# A helical minibinder against a Priestia DUF4183 protein

The surface covered by the binder was a face of beta strands and neighbouring loops, with aromatic and aliphatic side chains scattered among polar ones. It belonged to a DUF4183 domain-containing protein from Priestia. Every structure and outcome here was predicted, with no binding measurements behind it.

The target sequence was: MATTSLLYVTSSDGEKLEYTDSDASPNSETNEILSPSEVSYINLFINGMIQPQSNYTVEKGKLVLNEPLEETTPIVLQFIIIN

The starting 68-residue minibinder was: EEDFEEALKEAFEEFFKELGLDPDEYEEEFKEQLDQFLSIPKPSPEQAYEYVKFYAEAVAFFKKLKSR

The two are predicted to dock like this:
Amino acid sequence: MATTSLLYVTSSDGEKLEYTDSDASPNSETNEILSPSEVSYINLFINGMIQPQSNYTVEKGKLVLNEPLEETTPIVLQFIIIN
Amino acid sequence: EEDFEEALKEAFEEFFKELGLDPDEYEEEFKEQLDQFLSIPKPSPEQAYEYVKFYAEAVAFFKKLKSR
Repeated sequence: MATTSLLYVTSSDGEKLEYTDSDASPNSETNEILSPSEVSYINLFINGMIQPQSNYTVEKGKLVLNEPLEETTPIVLQFIIIN
Repeated sequence: EEDFEEALKEAFEEFFKELGLDPDEYEEEFKEQLDQFLSIPKPSPEQAYEYVKFYAEAVAFFKKLKSR
């Protein structure tokens, strides 16, 4: 298996900038937010639009956005692991 | 190298069409993200192909969430 994809899914409450493992929705393939050092590449999708890497920060167990999103905005964090 | 990028573009179009998505709507964003992905140390052609597949699946999954 050369490449693996895992999805973490959540949505905005209209205010929060920080998302943690406990914010994972049941639609998620993983409830763990992996650090950039644990994976090969990370994509973030907001409203179906992929985001530039400069718009957010990912740490182990935490996703931080540079600005708040409108309430109910769907967020998908995709972890790409290349073996 | 040119054949490799063309093959990835064809795969992008095939995956998007199979998932019910219009690849023209995502082509610009896909090109930017593919360039960033290929700048990491040396993904193989097989790994790049799988990235394109997973990218398409993530977009399709997201569209399904929005339509609920």

The binder's second helix lay against target Tyr41, Ile50 and Ile82, while its third ran across the strands from target Thr3 to Val76. A script made each variant from the baseline, the best design up to that point.

## Helix 3 across the strands

The first variant, F54Q/F61M, was expected to reduce affinity. In helix 3, binder Phe54 had rested on target Thr3, Thr4 and Ser5, and binder Phe61 on target Leu7, Val9 and Val76. Both rigid rings became flexible chains, but the variant could not be placed reliably, and neither mutation could be blamed alone.

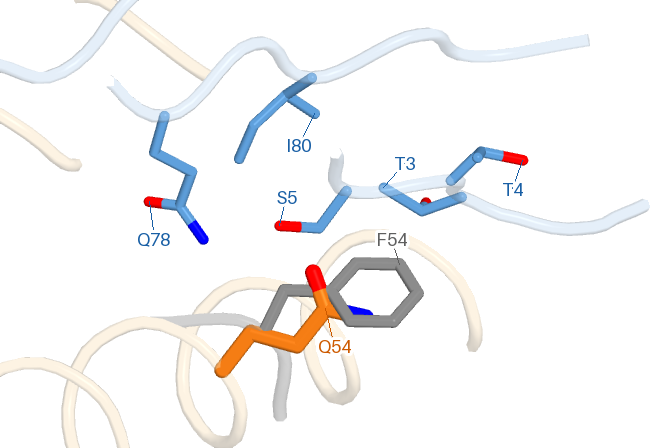
F54Q is shown near target Thr3, Ser5 and Gln78, with the old side chain gray, the new one orange and target residues blue. In every panel, a dashed line is a polar contact in that particular model; the text follows the consensus of the predictions, so the two can differ.

Next came P45L/K66M, which was expected to hurt. Binder Pro45, early in helix 3, had no lasting target contact, and binder Lys66, at the far end, only grazed target Asn47. Those sparse contacts did not explain the result, and the new binding geometry was uncertain.

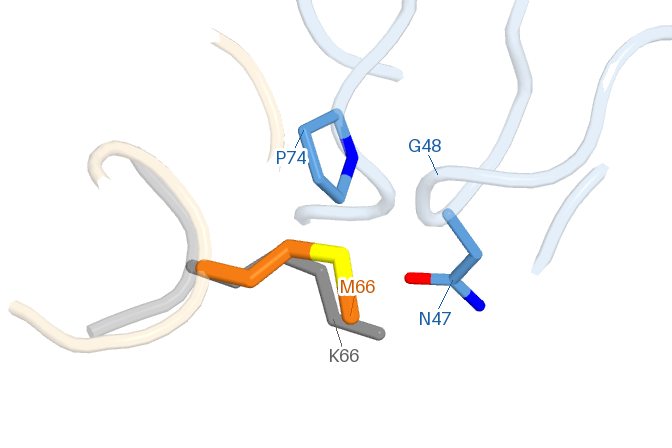
K66M is shown beside target Asn47, Gly48 and Pro74.

F54L/A58M was predicted to destabilize the complex. It removed the ring lying over target Thr3 to Ser5 and lengthened binder Ala58, which sat against target Phe45. Methionine may have crowded a spot suited to a methyl group, although no dependable model was available to show this.

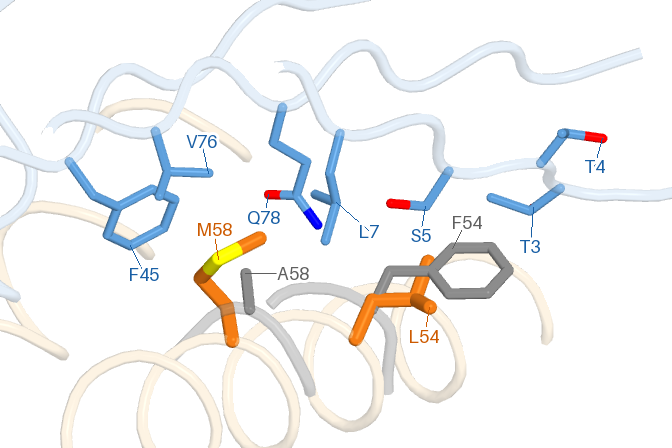
F54L/A58M is shown with target Thr3, Ser5 and Phe45.

With Q47K/F61Y, affinity was expected to fall. Binder Gln47 had touched target Ile82 and hydrogen-bonded to the backbone of target Asn83. Lysine changed that group's reach and charge, while tyrosine added a hydroxyl to the ring facing hydrophobic target Leu7, Val9 and Val76. Either could have been costly, but the new contacts were unresolved.

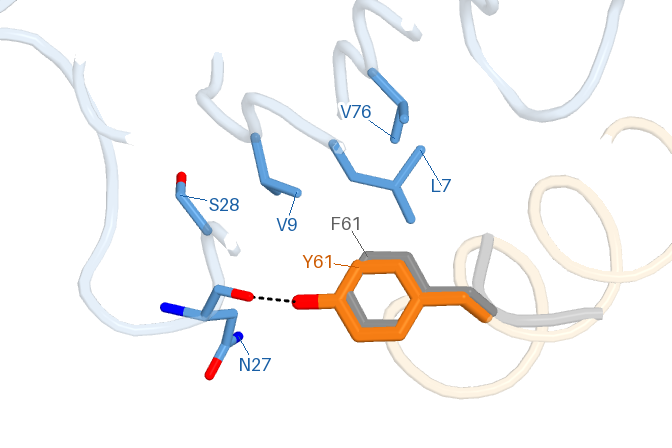
F61Y is shown near target Leu7, Val9 and Val76.

The pair F54L/R68E was expected to hurt binding. Leucine again replaced the ring over target Thr3 to Ser5, and the charge was reversed at binder Arg68, a terminal residue without a regular partner. No clear binding mode emerged. Two losses cast suspicion on leucine without isolating it, and the starting design remained the baseline.

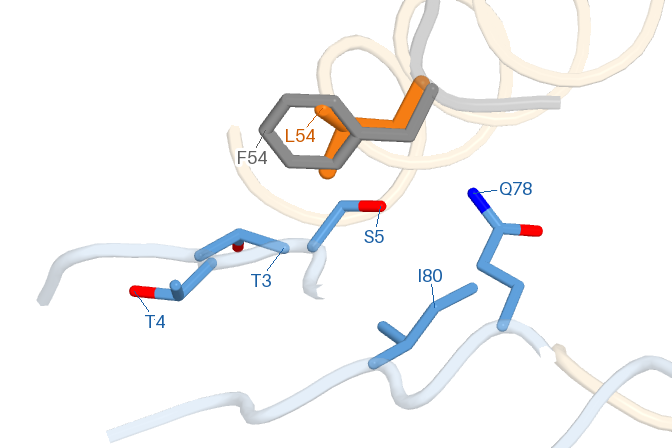
F54L is shown against target Thr3, Thr4 and Ser5.

## Around target Phe45 and its adjoining loop

P45L/F62S was expected to enhance affinity, and it became the baseline. Binder Phe62 had spread across target Phe45, Asn47, Gly48 and Pro74 through Val76. The much smaller serine still touched target Val76 and hydrogen-bonded to the backbone of target Gly48, while binder Leu65 gained contact with target Pro74.

Loops often leave backbone groups available for hydrogen bonding, so a small hydroxyl plausibly suited this spot better than a ring. Binder Leu45 made no persistent target contact, though an effect on the helix itself could not be excluded.

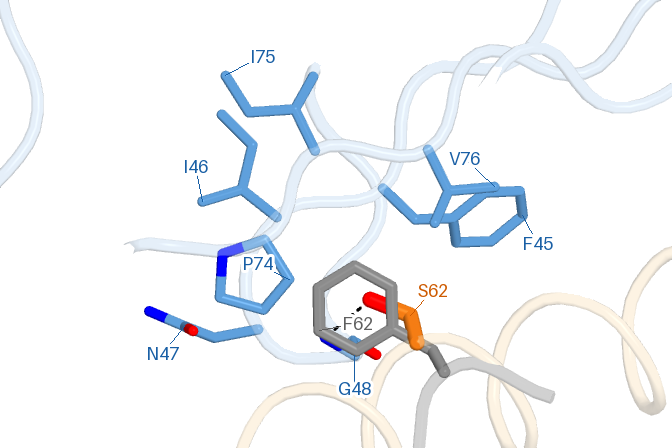
F62S is shown among target Phe45, Gly48 and Val76.

Y51R/Y55D/L65V was predicted to destabilize the complex severely and was dropped. Binder Tyr51 had lain on target Tyr41 and Ile80 and hydrogen-bonded to target Asn43. Binder Tyr55 had covered target Phe45 and Ile50, and binder Leu65 had reached target Pro74.

The variant had no trustworthy placement. A likely difficulty was putting charges against hydrophobic surface, where they would shed water with little compensation, though the shorter valine may also have contributed.

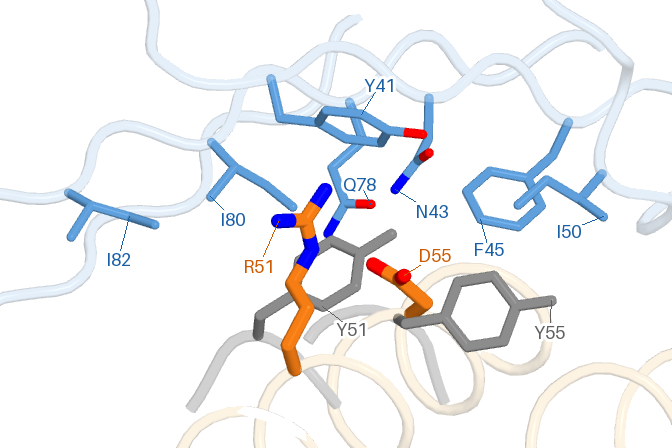
Y51R/Y55D is shown with target Tyr41, Asn43, Phe45 and Ile50.

## The target's first strand and the flanks of the site

For P41I/E50D/E57K, the prediction was greatly enhanced affinity, and all three mutations were carried forward. In helix 2, binder Pro41 had lacked a steady partner, whereas isoleucine settled against target Ser40 and Tyr41. In helix 3, binder Asp50 still touched target Thr3 but lost the glutamate's hydrogen bonds to it. Binder position 57 had no lasting contact with either charge.

The isoleucine's added packing was the most visible explanation, and removing proline may also have eased the local backbone. No variant separated these three mutations, however.

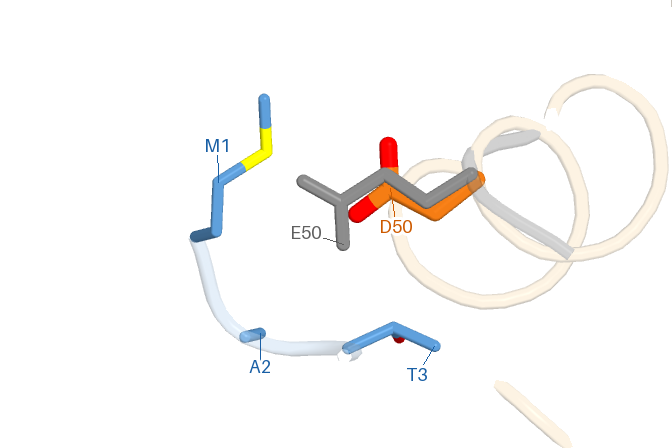
E50D is shown beside target Met1, Ala2 and Thr3.

F37S/F54Q/S62Y was expected to hurt badly, so the baseline stood. Binder Phe37, in helix 2, had leaned on target Tyr41 and Ile82, which serine would struggle to cover. Tyrosine restored bulk where binder Ser62 had bonded to the backbone of target Gly48, and glutamine replaced the ring over the target's first strand. Without a reliable arrangement of the two chains, the damage could not be apportioned.

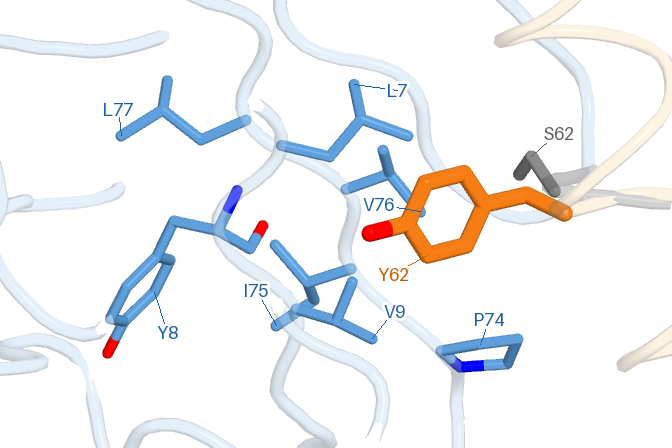
S62Y is shown near target Leu7, Pro74 and Val76, with the variant laid onto the earlier design's pose.

The single mutation R68Q was expected to help and was kept. Neither arginine nor glutamine at the binder's tail held a steady target contact, although distant binder Asp50 gained a hydrogen bond to the backbone of target Thr3. Here the credit belonged to one mutation, yet its own contacts offered no explanation.

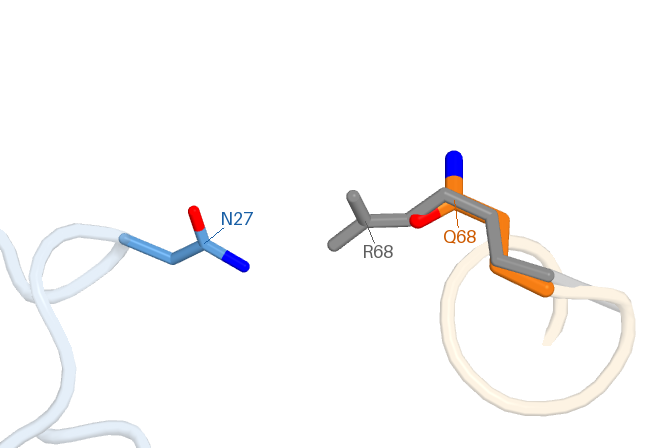
R68Q is shown with target Asn27.

## Helices 2 and 3 on the sheet

Q33R/F54Q/K66M was predicted to stabilize the complex and became the baseline. Binder Gln33 had been resting on target Ile50. Arginine kept that contact and, with its longer reach and multiple donors, hydrogen-bonded to target Asn43 and the backbone of target Gln51.

Binder Gln54 retained the packing on target Thr4 and Ser5 and its own backbone's bond to target Gln78, while adding hydrogen bonds to target Ser5 and the Thr3 backbone. An amide seemed well matched to this hydroxyl-rich strand. Binder Met66 touched target Asn47 as lysine had, and binder Gln36 lost a bond to target Gln53.

Both F54Q and K66M had appeared in losing variants, so either their value depended on context or other mutations outweighed them.

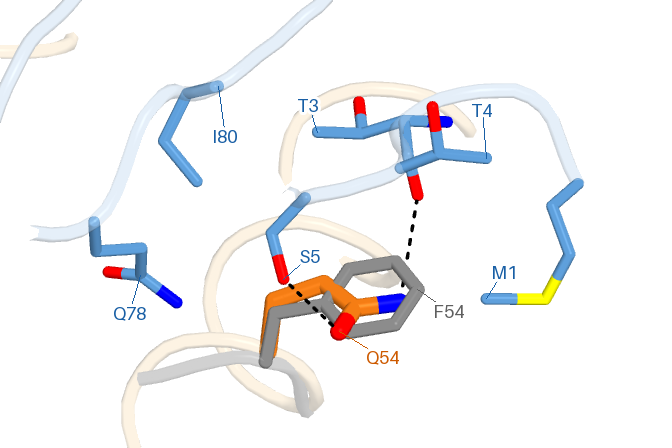
F54Q is shown with target Thr3, Thr4, Ser5 and Gln78.

Then came F16A/F61M/S67L, which was expected to enhance affinity and was adopted. Binder Met61 touched only target Leu7, where phenylalanine had also reached target Val9 and Val76. Binder positions 16, in helix 1, and 67, in helix 3, had no regular target partners before or after.

Elsewhere, binder Gln36 gained a hydrogen bond to target Tyr41 and binder Tyr55 regained packing on target Phe45, while binder Gln54 lost its bond to the target Thr3 backbone. The helices may have settled differently, since the contacts at the mutated sites did not account for the gain.

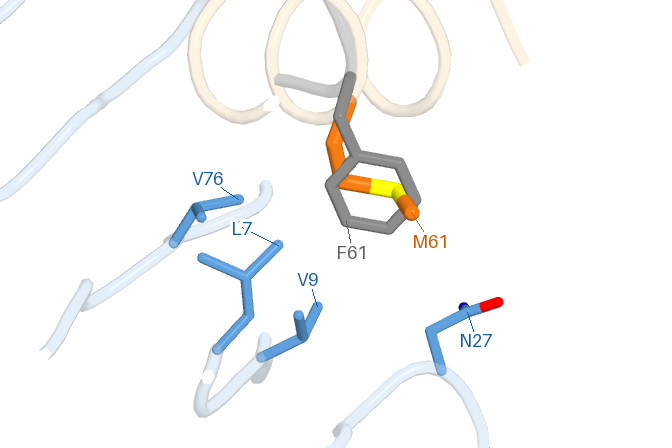
F61M is shown near target Leu7, Val9 and Val76.

## Around target Tyr41, and beyond the contact face

R33Q/I41V/Y51F was expected to reduce affinity sharply and was discarded. Binder Gln33 still touched target Ile50 and bonded to target Tyr41, but gave up the arginine's bonds to target Asn43 and Gln51. Binder Val41 reached only target Ile82, where isoleucine had also covered target Ser40 and Tyr41. Binder Phe51 stayed on target Ile80 and traded target Thr3 for Tyr41, but had no hydroxyl to offer target Asn43.

The bonds from binder Gln47 to target Asn83 and binder Gln54 to target Ser5 also vanished, as did binder Asp50's contact with target Met1. Depriving target Asn43 of both partners was one plausible cause among these losses.

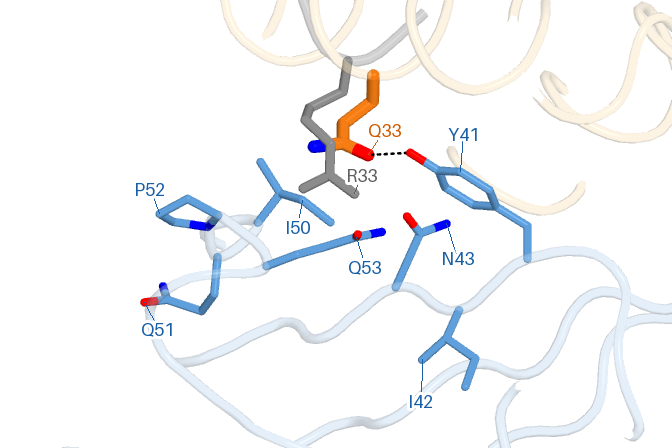
R33Q is shown with target Tyr41, Asn43, Ile50 and Gln51.

Q36N/V59I was predicted to destabilize the complex and was not retained. Binder Asn36 kept the hydrogen bond to target Tyr41 and added packing there, and binder Ile59, in helix 3, met target Phe45 as valine had. Binder Arg33 gained contact with target Tyr41 and Gln53, but binder Asp50 lost target Met1 and binder Gln54 lost its bond to target Ser5. Local gains may therefore have come at the expense of the fit along the first strand.

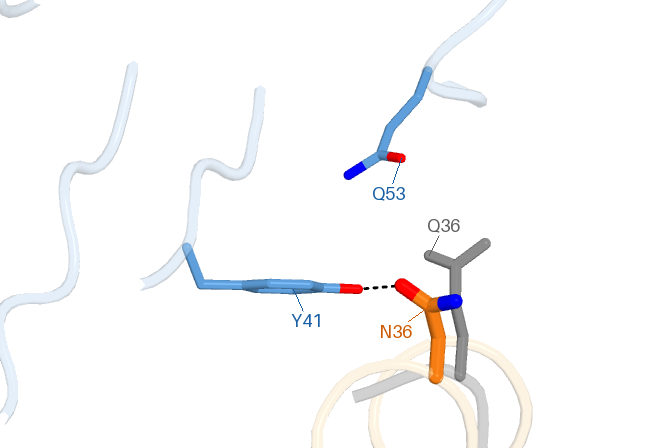
Q36N is shown beside target Tyr41 and Gln53.

With R33I/Q36S/A58E, affinity was expected to drop steeply, leaving the baseline in place. Isoleucine's side chain could not reproduce binder Arg33's bonds to target Asn43 and Gln51, and serine had less reach toward target Tyr41 than binder Gln36. Glutamate put bulk and charge where binder Ala58 had met target Phe45. Each was a reasonable suspect, but the modelled complex was too uncertain to distinguish them.

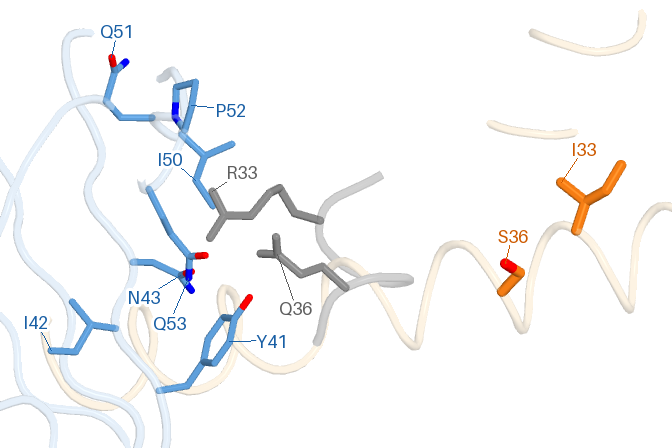
R33I/Q36S is shown near target Tyr41, Asn43 and Ile50, with the variant laid onto the earlier design's pose.

E5R was expected to leave affinity about unchanged and was not carried forward. Binder position 5, in helix 1, made no sustained target contact as either glutamate or arginine, which probably explained why the charge reversal mattered so little.

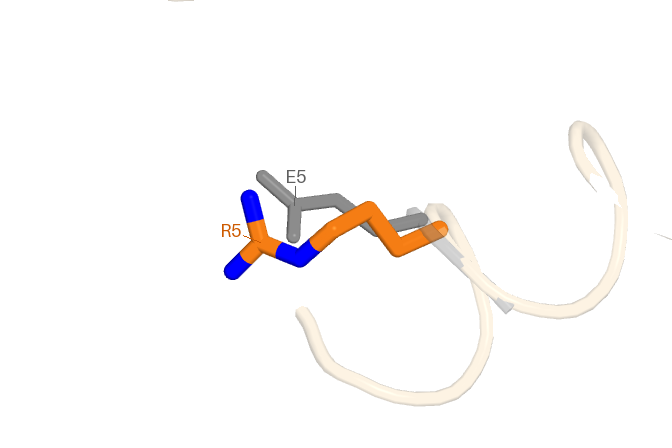
E5R is shown with no target residue close enough to be drawn.

## What the predictions favored

The best design was the baseline reached with F16A/F61M/S67L, which also carried P45L/F62S, P41I/E50D/E57K, R68Q and Q33R/F54Q/K66M. It was predicted to form a far more stable complex than the starting design, and its interface was modelled with confidence.

Its sequence was: EEDFEEALKEAFEEFAKELGLDPDEYEEEFKERLDQFLSIIKPSLEQAYDYVKQYAKAVAMSKKLMLQ

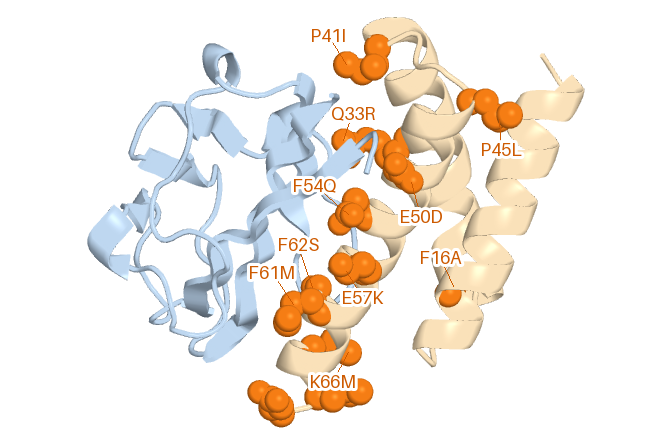
The whole final complex is shown with the target pale blue, the binder pale orange and side chains that differ from the start as orange spheres.

The predictions favored hydrophobic cover for the target's strands. Binder Phe37 and Ile41 supplied it over target Tyr41 and Ile82, and binder Tyr55, a small Ala58 and Val59 surrounded target Phe45. Farther along, binder Met61 and Leu65 met target Leu7 and Pro74.

Around that packing, they favored polar side chains with the reach to find a partner. Binder Arg33 and Tyr51 both bonded to target Asn43, and binder Gln36 to target Tyr41. Binder Gln47, Asp50 and Gln54 lined the target's chain ends and first strand, while a small binder Ser62 bonded to the backbone of target Asn47 and Gly48.

They disfavored variants that put charge at binder positions 51, 55 or 58, shrank 37 or 41, placed leucine at 54, returned a ring to 62, or removed the bonds to target Asn43. Because most mutations arrived in groups, these preferences applied more securely to combinations than to any single residue.